Designing a nanobody against Sm D2

Target, small nuclear ribonucleoprotein Sm D2 from Lotharella: MDDNNSKFGSGPFILLKKSLTASAKIYVLTNDHHKFTGYLRSFDKHCNLIIENVTEIWHEKKKNNKKIITKEKYSPIIFLRGDTIIIVSKFHAN

Starting nanobody: QVQLVESGGGLVQAGGSLRLSCAASGSDLIIFNMGWYRQAPGKQRELVAAISLFGSTKYADSVKGRFTLSRDNAKNTVYLQMNSLKPEDTAVYYCNVGGGPDYWGQGTQVTVSS

Structure prediction before any mutation:
Amino acid sequence: MDDNNSKFGSGPFILLKKSLTASAKIYVLTNDHHKFTGYLRSFDKHCNLIIENVTEIWHEKKKNNKKIITKEKYSPIIFLRGDTIIIVSKFHAN
Amino acid sequence: QVQLVESGGGLVQAGGSLRLSCAASGSDLIIFNMGWYRQAPGKQRELVAAISLFGSTKYADSVKGRFTLSRDNAKNTVYLQMNSLKPEDTAVYYCNVGGGPDYWGQGTQVTVSS
């Protein structure tokens, strides 16, 4: 499948620009394996993000490594440094 | 969820070339750092090359000048061009996102015969 329209709007920030304009919920995975979902408020050329109404989810191993516990934290607003980000995507509930 | 699909491995004579591809599945996805690791039998997995979203690259000393990593952000795909291959390059090559444990491909075998 060839996509002939790729010559326009192909910059790496197209998803962020669309998400900001649409007030769309985004998903962010960071290098400490934390997962953030929330609404993009702003970004800059280094992909530093300000995100609102954020749910942060991560996993911790219990002592003796037999059990993994899921942790969750809500923040009204967060700042994420671009150099900590692994993936940004459109949020998908499942 | 991100799935990584490697291709391009195979058997090649020393001095030859191969081009590996790794495509990340999904639309509406920005993957910041992608890279290639390799693991030979009995050895630890080692970084071969990594590339940032903006094209900045990093190479293991053992492959500098011979391997070139590039990316196509529209396709979320990275390409490892491997030239002047040596028998010591023989390994399973794995694509990875972010250098962490979360997203690895299944691996593609590269075998360089002398």

The binder's CDR1 makes backbone hydrogen bonds to the target strand from Ile86 to Lys90 and touches helix residues Leu15 and Leu16. CDR2 meets target Pro12 and Phe13, while CDR3 reaches target Leu29, His33 and Ile87.

All structures and binding effects here are predicted, not measured. Numbering is sequential along each chain, not by an antibody scheme. Changes are always in the binder, and the residues they touch belong to the target. Each mutant is compared with the parent, the best design so far.

Q: Binder Leu29 grazes Leu15 and the strand, and Tyr103 rests on target Leu29 and Ile87. What do Leu29Phe and Tyr103Val do?

A: The mutant scores below the parent, with no reliable pose. Valine may be too short to cover Ile87.

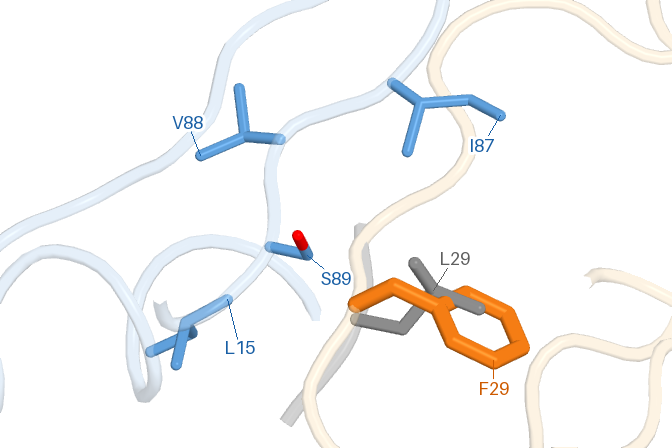
Leu29Phe near target Leu15 and Ile87 to Ser89, with the old side chain gray, the new one orange and the target blue. These views use one predicted model apiece and draw its polar contacts as dashes; the text follows the consensus of the predictions, so the two can differ.

Q: Phe32 lies against Cys47, Ile85, Ile86 and Val88, and Pro101 against His33. How do Phe32Trp and Pro101Ile fare?

A: They score below the parent and yield no dependable complex. Tryptophan may crowd the strand.

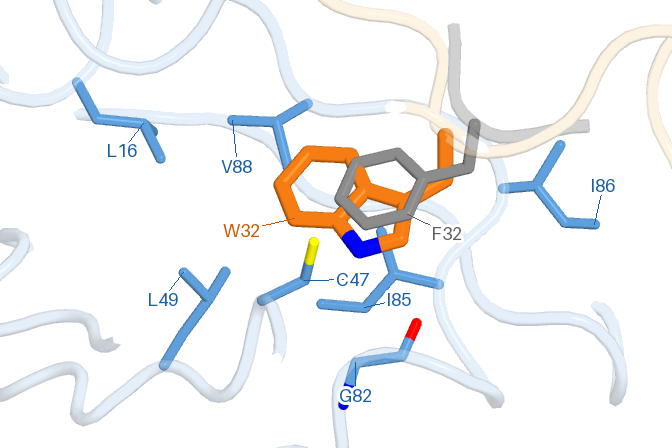
Phe32Trp with target Cys47, Ile85, Ile86 and Val88.

Q: Ile30 touches Leu15, Leu16 and Val88. What if Ile30Leu accompanies Phe32Trp?

A: This mutant also scores below the parent, its placement uncertain. The shared tryptophan is suspect, though never tested alone.

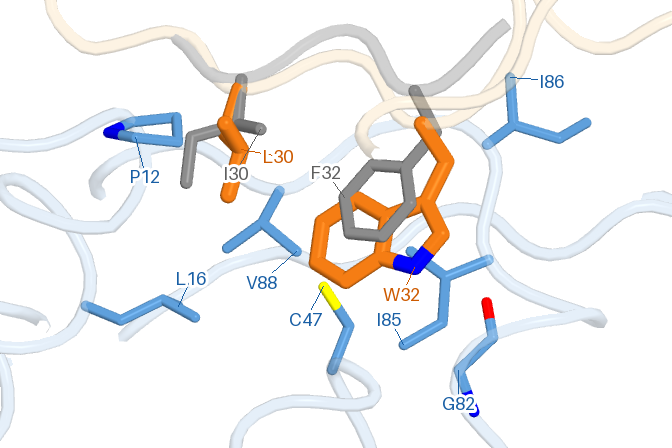
Phe32Trp and Ile30Leu with target Leu16, Cys47 and Val88.

Q: Asp28 contacts Lys90 and bonds to its backbone, while Phe32 bonds to Ile86. What follows from Asp28Tyr and Phe32Ile?

A: The pair scores far above the parent and replaces it. Tyr28 lies on Leu15, and Ile32 keeps all the old contacts except Val88. Ser27 takes over the Lys90 bond, and binder Leu29 displaces Ile30 from Leu15 and Leu16. The loop apparently resettles with more hydrophobic surface buried, though neither change can claim sole credit.

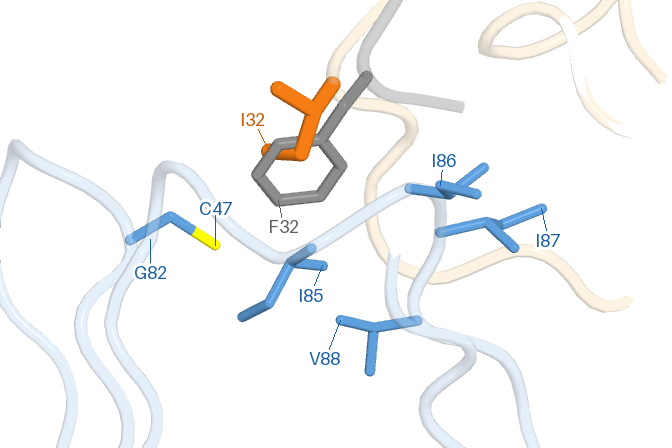
Phe32Ile with target Cys47, Ile85 and Ile86.

Q: Tyr28 covers Leu15, and Ile32 meets Cys47, Ile85 and Ile86. What about Tyr28Phe with Ile32Leu?

A: The result scores below the parent. Phe28 contacts Ile87 instead, and Leu32 loses Cys47 but keeps its backbone bond. Binder Leu29 leaves Ile26, suggesting a looser fit.

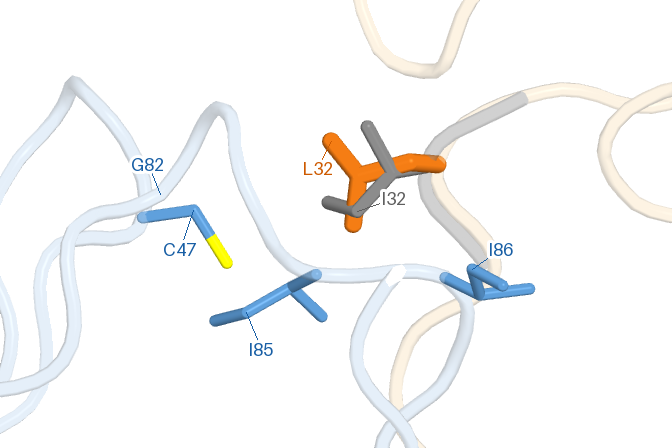
Ile32Leu with target Cys47, Ile85 and Ile86.

Q: Ser27 bonds to Lys90. Binder Leu29 nestles among Leu15, Leu16, Ser19 and Ile26 and bonds to Val88. How do Ser27Lys and Leu29Pro compare?

A: They score far below the parent, without a credible pose. Proline lacks a backbone NH for strand pairing, and lysine may repel Lys90.

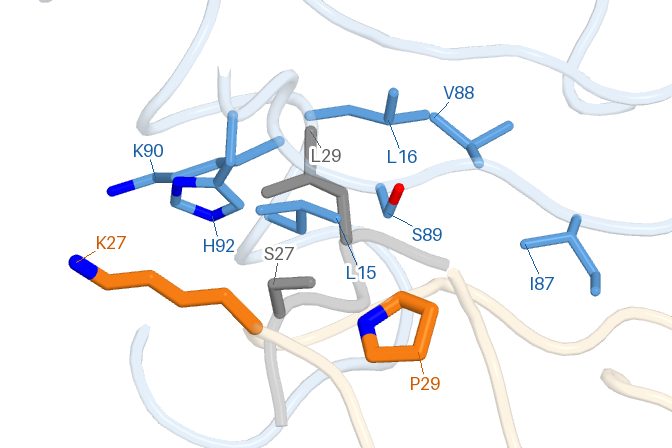
Leu29Pro and Ser27Lys with target Leu15, Val88 and Lys90.

Q: Tyr28 sits on Leu15 and Ile31 on Ile87. What happens with Tyr28Ser and Ile31Val?

A: No trustworthy complex emerges from a mutant that scores far below the parent. Both side chains shrink, probably uncovering hydrophobic surface.

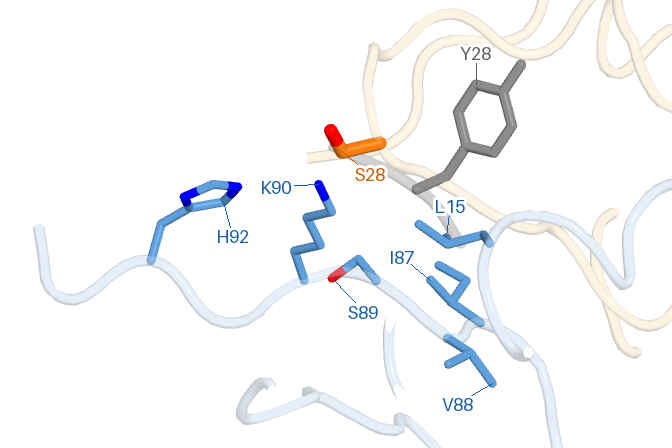
Tyr28Ser with target Leu15 and Ile87 to Lys90.

Q: Ile32 adjoins Cys47 and the strand, and Leu53 touches Pro12 and Phe13. What do Ile32Phe and Leu53Phe bring?

A: This combination scores far below the parent and has no convincing pose. Either ring might be too bulky here.

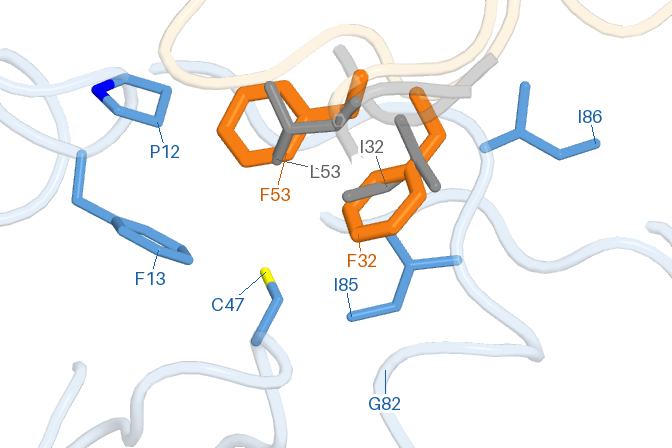
Ile32Phe and Leu53Phe with target Pro12, Phe13, Cys47 and Ile85.

Q: With Leu53 on Pro12 and Phe13, and Tyr103 on target Leu29 and Ile87, how do Leu53Arg and Tyr103Trp do?

A: They score far below the parent, leaving the pose unresolved. Arginine brings charge to a nonpolar patch, and tryptophan may not fit.

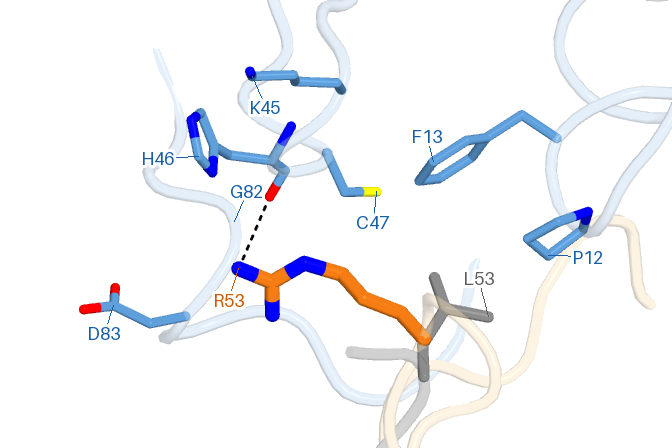
Leu53Arg with target Pro12, Phe13 and His46.

Q: Ile31 contacts Ile87, and Leu53 spans Pro12 and Phe13. What is the effect of Ile31Leu and Leu53Ile?

A: The mutant scores below the parent. Leu31 retains Ile87, but Ile53 loses Phe13. With size unchanged, the shifted branching probably matters.

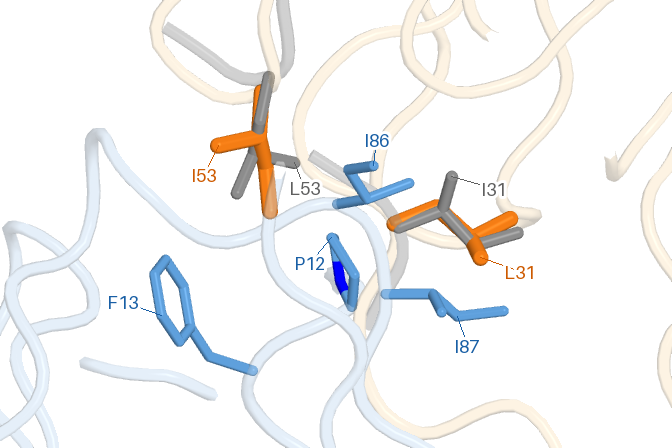
Leu53Ile and Ile31Leu with target Pro12, Phe13 and Ile87.

Q: Tyr28 leans on Leu15, and Leu53 on Pro12 and Phe13. Where do Tyr28Glu and Leu53Val land?

A: They score far below the parent, with no firm placement. Glutamate likely suits Leu15 poorly, and valine has less reach.

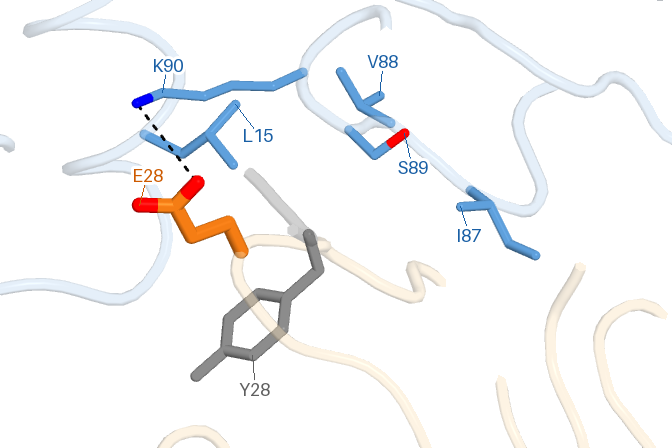
Tyr28Glu with target Leu15 and Ile87 to Lys90.

Q: Tyr28 meets Leu15, and Pro101 meets His33. What comes of Tyr28Ile and Pro101Leu?

A: This pair scores below the parent. Ile28 touches Ile87 instead, Leu101 finds no lasting partner, and binder Leu29 loses Ile26. The Phe28 mutant shifts similarly, so tyrosine may help seat the loop.

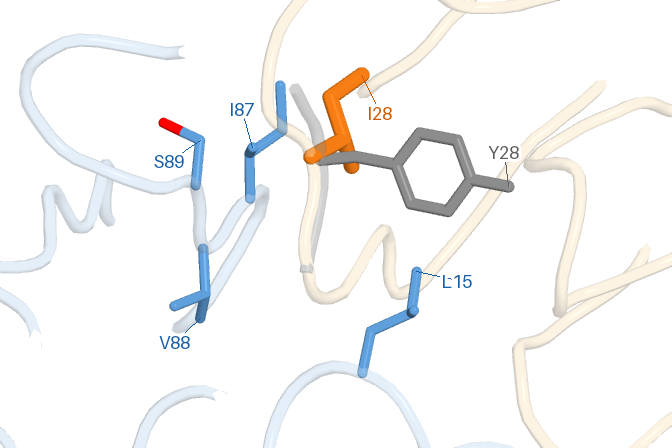
Tyr28Ile with target Leu15 and Ile87.

Q: Asn33 only brushes Ile86, and Phe54 now rests on His46. What do Asn33Glu and Phe54Tyr do?

A: The mutant scores above the parent and is carried forward. Tyr54 hydrogen-bonds to the Lys45 backbone, plausibly through its new hydroxyl. Glu33 remains marginal, so contacts do not reveal its share.

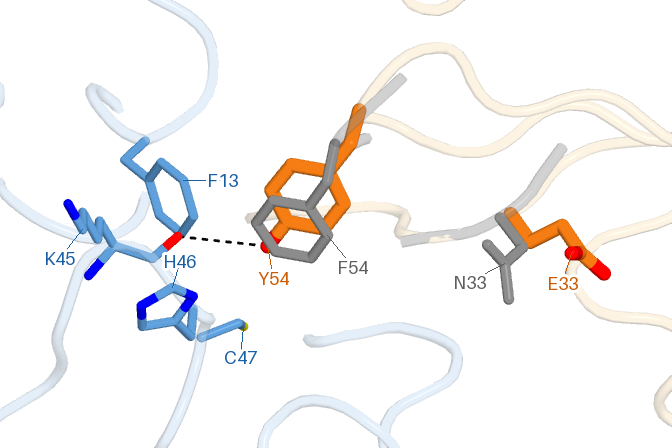
Phe54Tyr and Asn33Glu with target Lys45, His46 and Cys47.

Q: Binder Leu29 lies between helix and strand, and Gly100 scarcely reaches His33. How do Leu29Phe and Gly100Glu fare?

A: They score far below the parent. Phe29 keeps every partner, and Glu100 touches target Leu29 and bonds to His33, while Ser27 stops packing against Lys90 and Pro101 against His33. These contacts hardly explain so large a drop; crowding or lost glycine flexibility might.

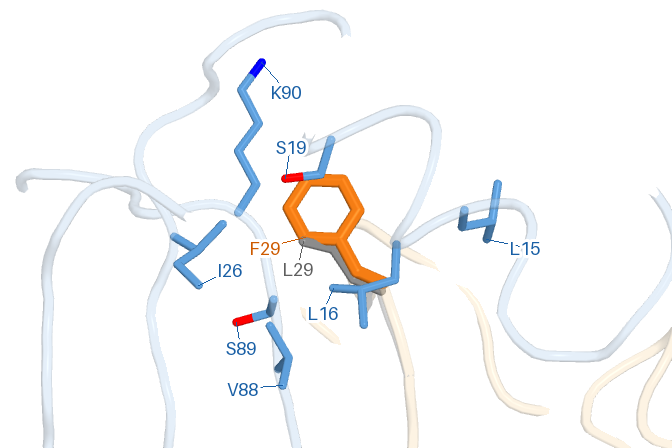
Leu29Phe with target Leu15, Leu16, Ser19, Ile26 and Val88.

Q: Binder Leu29 reaches Ser19 among its other partners, and Tyr54 bonds to Lys45. What about Leu29Ile and Tyr54Phe?

A: Together they score below the parent. Ile29 misses Ser19, Phe54 returns to His46 without the Lys45 bond, and Ser27 loses a bond to His92. Any of these losses could contribute.

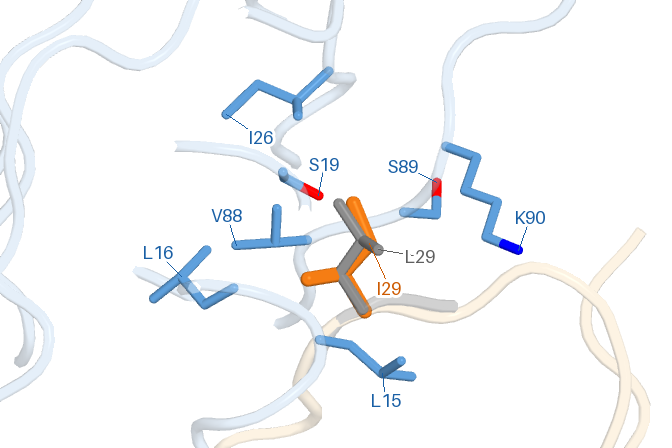
Leu29Ile with target Leu15, Leu16, Ser19 and Ile26.

Q: Val97 touches Ile87, and Tyr103 touches Ile87 and target Leu29. What results from Val97Leu and Tyr103Phe?

A: The mutant scores above the parent and succeeds it. Both retain their partners, and Phe103 adds Tyr27. Glu33 gains a backbone bond to Ile86 and Gln1 bonds to His92, although the Tyr54–Lys45, Leu53–Phe13 and Pro101–His33 contacts disappear. Better hydrophobic packing and longer strand pairing probably outweigh those losses.

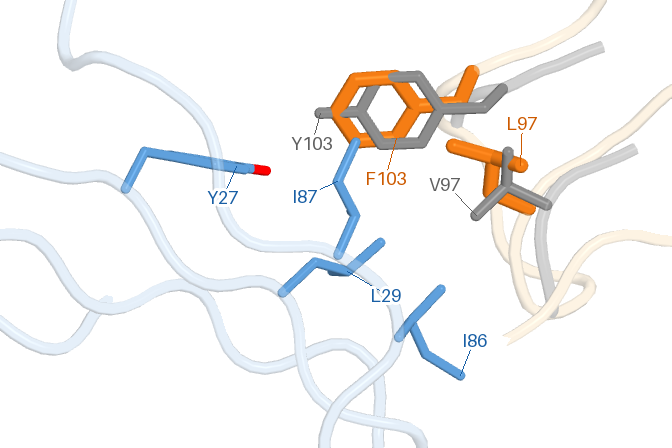
Tyr103Phe and Val97Leu with target Tyr27, Leu29 and Ile87.

Q: Ser27 bonds to Lys90 and His92, and Gly100 skims His33. How do Ser27Asn and Gly100Tyr compare?

A: They score about level with the parent, which stays. Asn27 adds a bond to Lys90 but loses His92. Tyr100 lies along target Leu29, Thr30, His33 and Lys35 and forms hydrogen bonds, while Phe103 leaves Tyr27 and Ile87. Gains and losses seem to cancel.

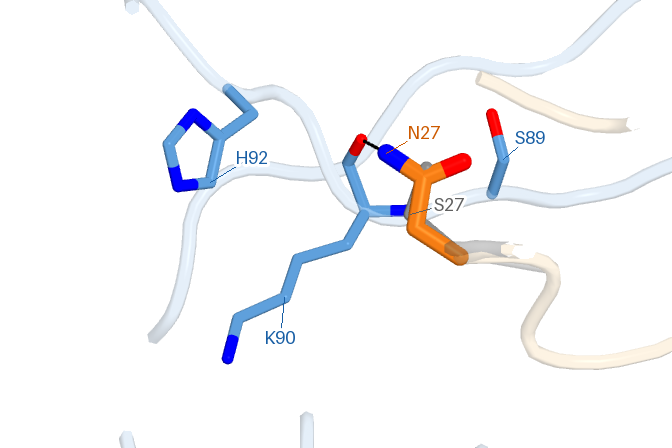
Ser27Asn with target Ser89, Lys90 and His92.

The best design carries Asp28Tyr, Phe32Ile, Asn33Glu, Phe54Tyr, Val97Leu and Tyr103Phe. It scores far above the start, with a confidently predicted interface.

Final nanobody: QVQLVESGGGLVQAGGSLRLSCAASGSYLIIIEMGWYRQAPGKQRELVAAISLYGSTKYADSVKGRFTLSRDNAKNTVYLQMNSLKPEDTAVYYCNLGGGPDFWGQGTQVTVSS

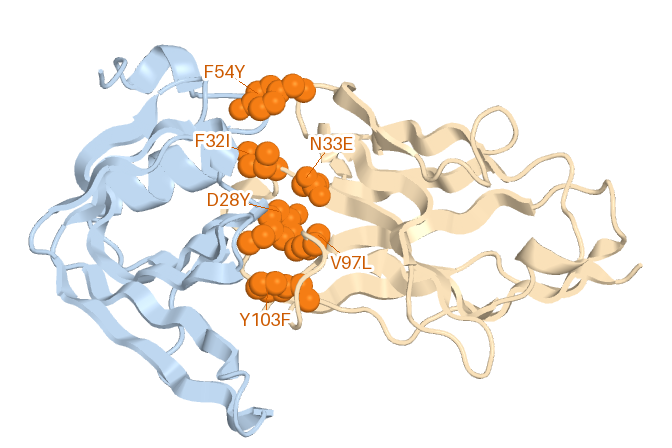
The final complex, with the target pale blue, the binder pale orange and the changed side chains as orange spheres.

The predictions favor a CDR1 whose backbone pairs with target Ile86, Val88 and Lys90, flanked by closely fitting hydrophobic side chains. In the binder, that means tyrosine at 28 over target Leu15, leucine at 29 between helix and strand, and isoleucines at 30 to 32. Leu97 and Phe103 help cover target Ile87, and Leu53 covers Pro12. Polar partners suit the rim, with binder Ser27 at target His92 and Asp102 forming a salt bridge to Lys35.

Because changes come in pairs, individual preferences remain inferences. The predictions argue against proline in the paired strand, larger rings at binder positions 29, 32 and 53, small or charged residues at 28, and charge at 53. Extra contacts offer no predicted advantage when they displace good ones.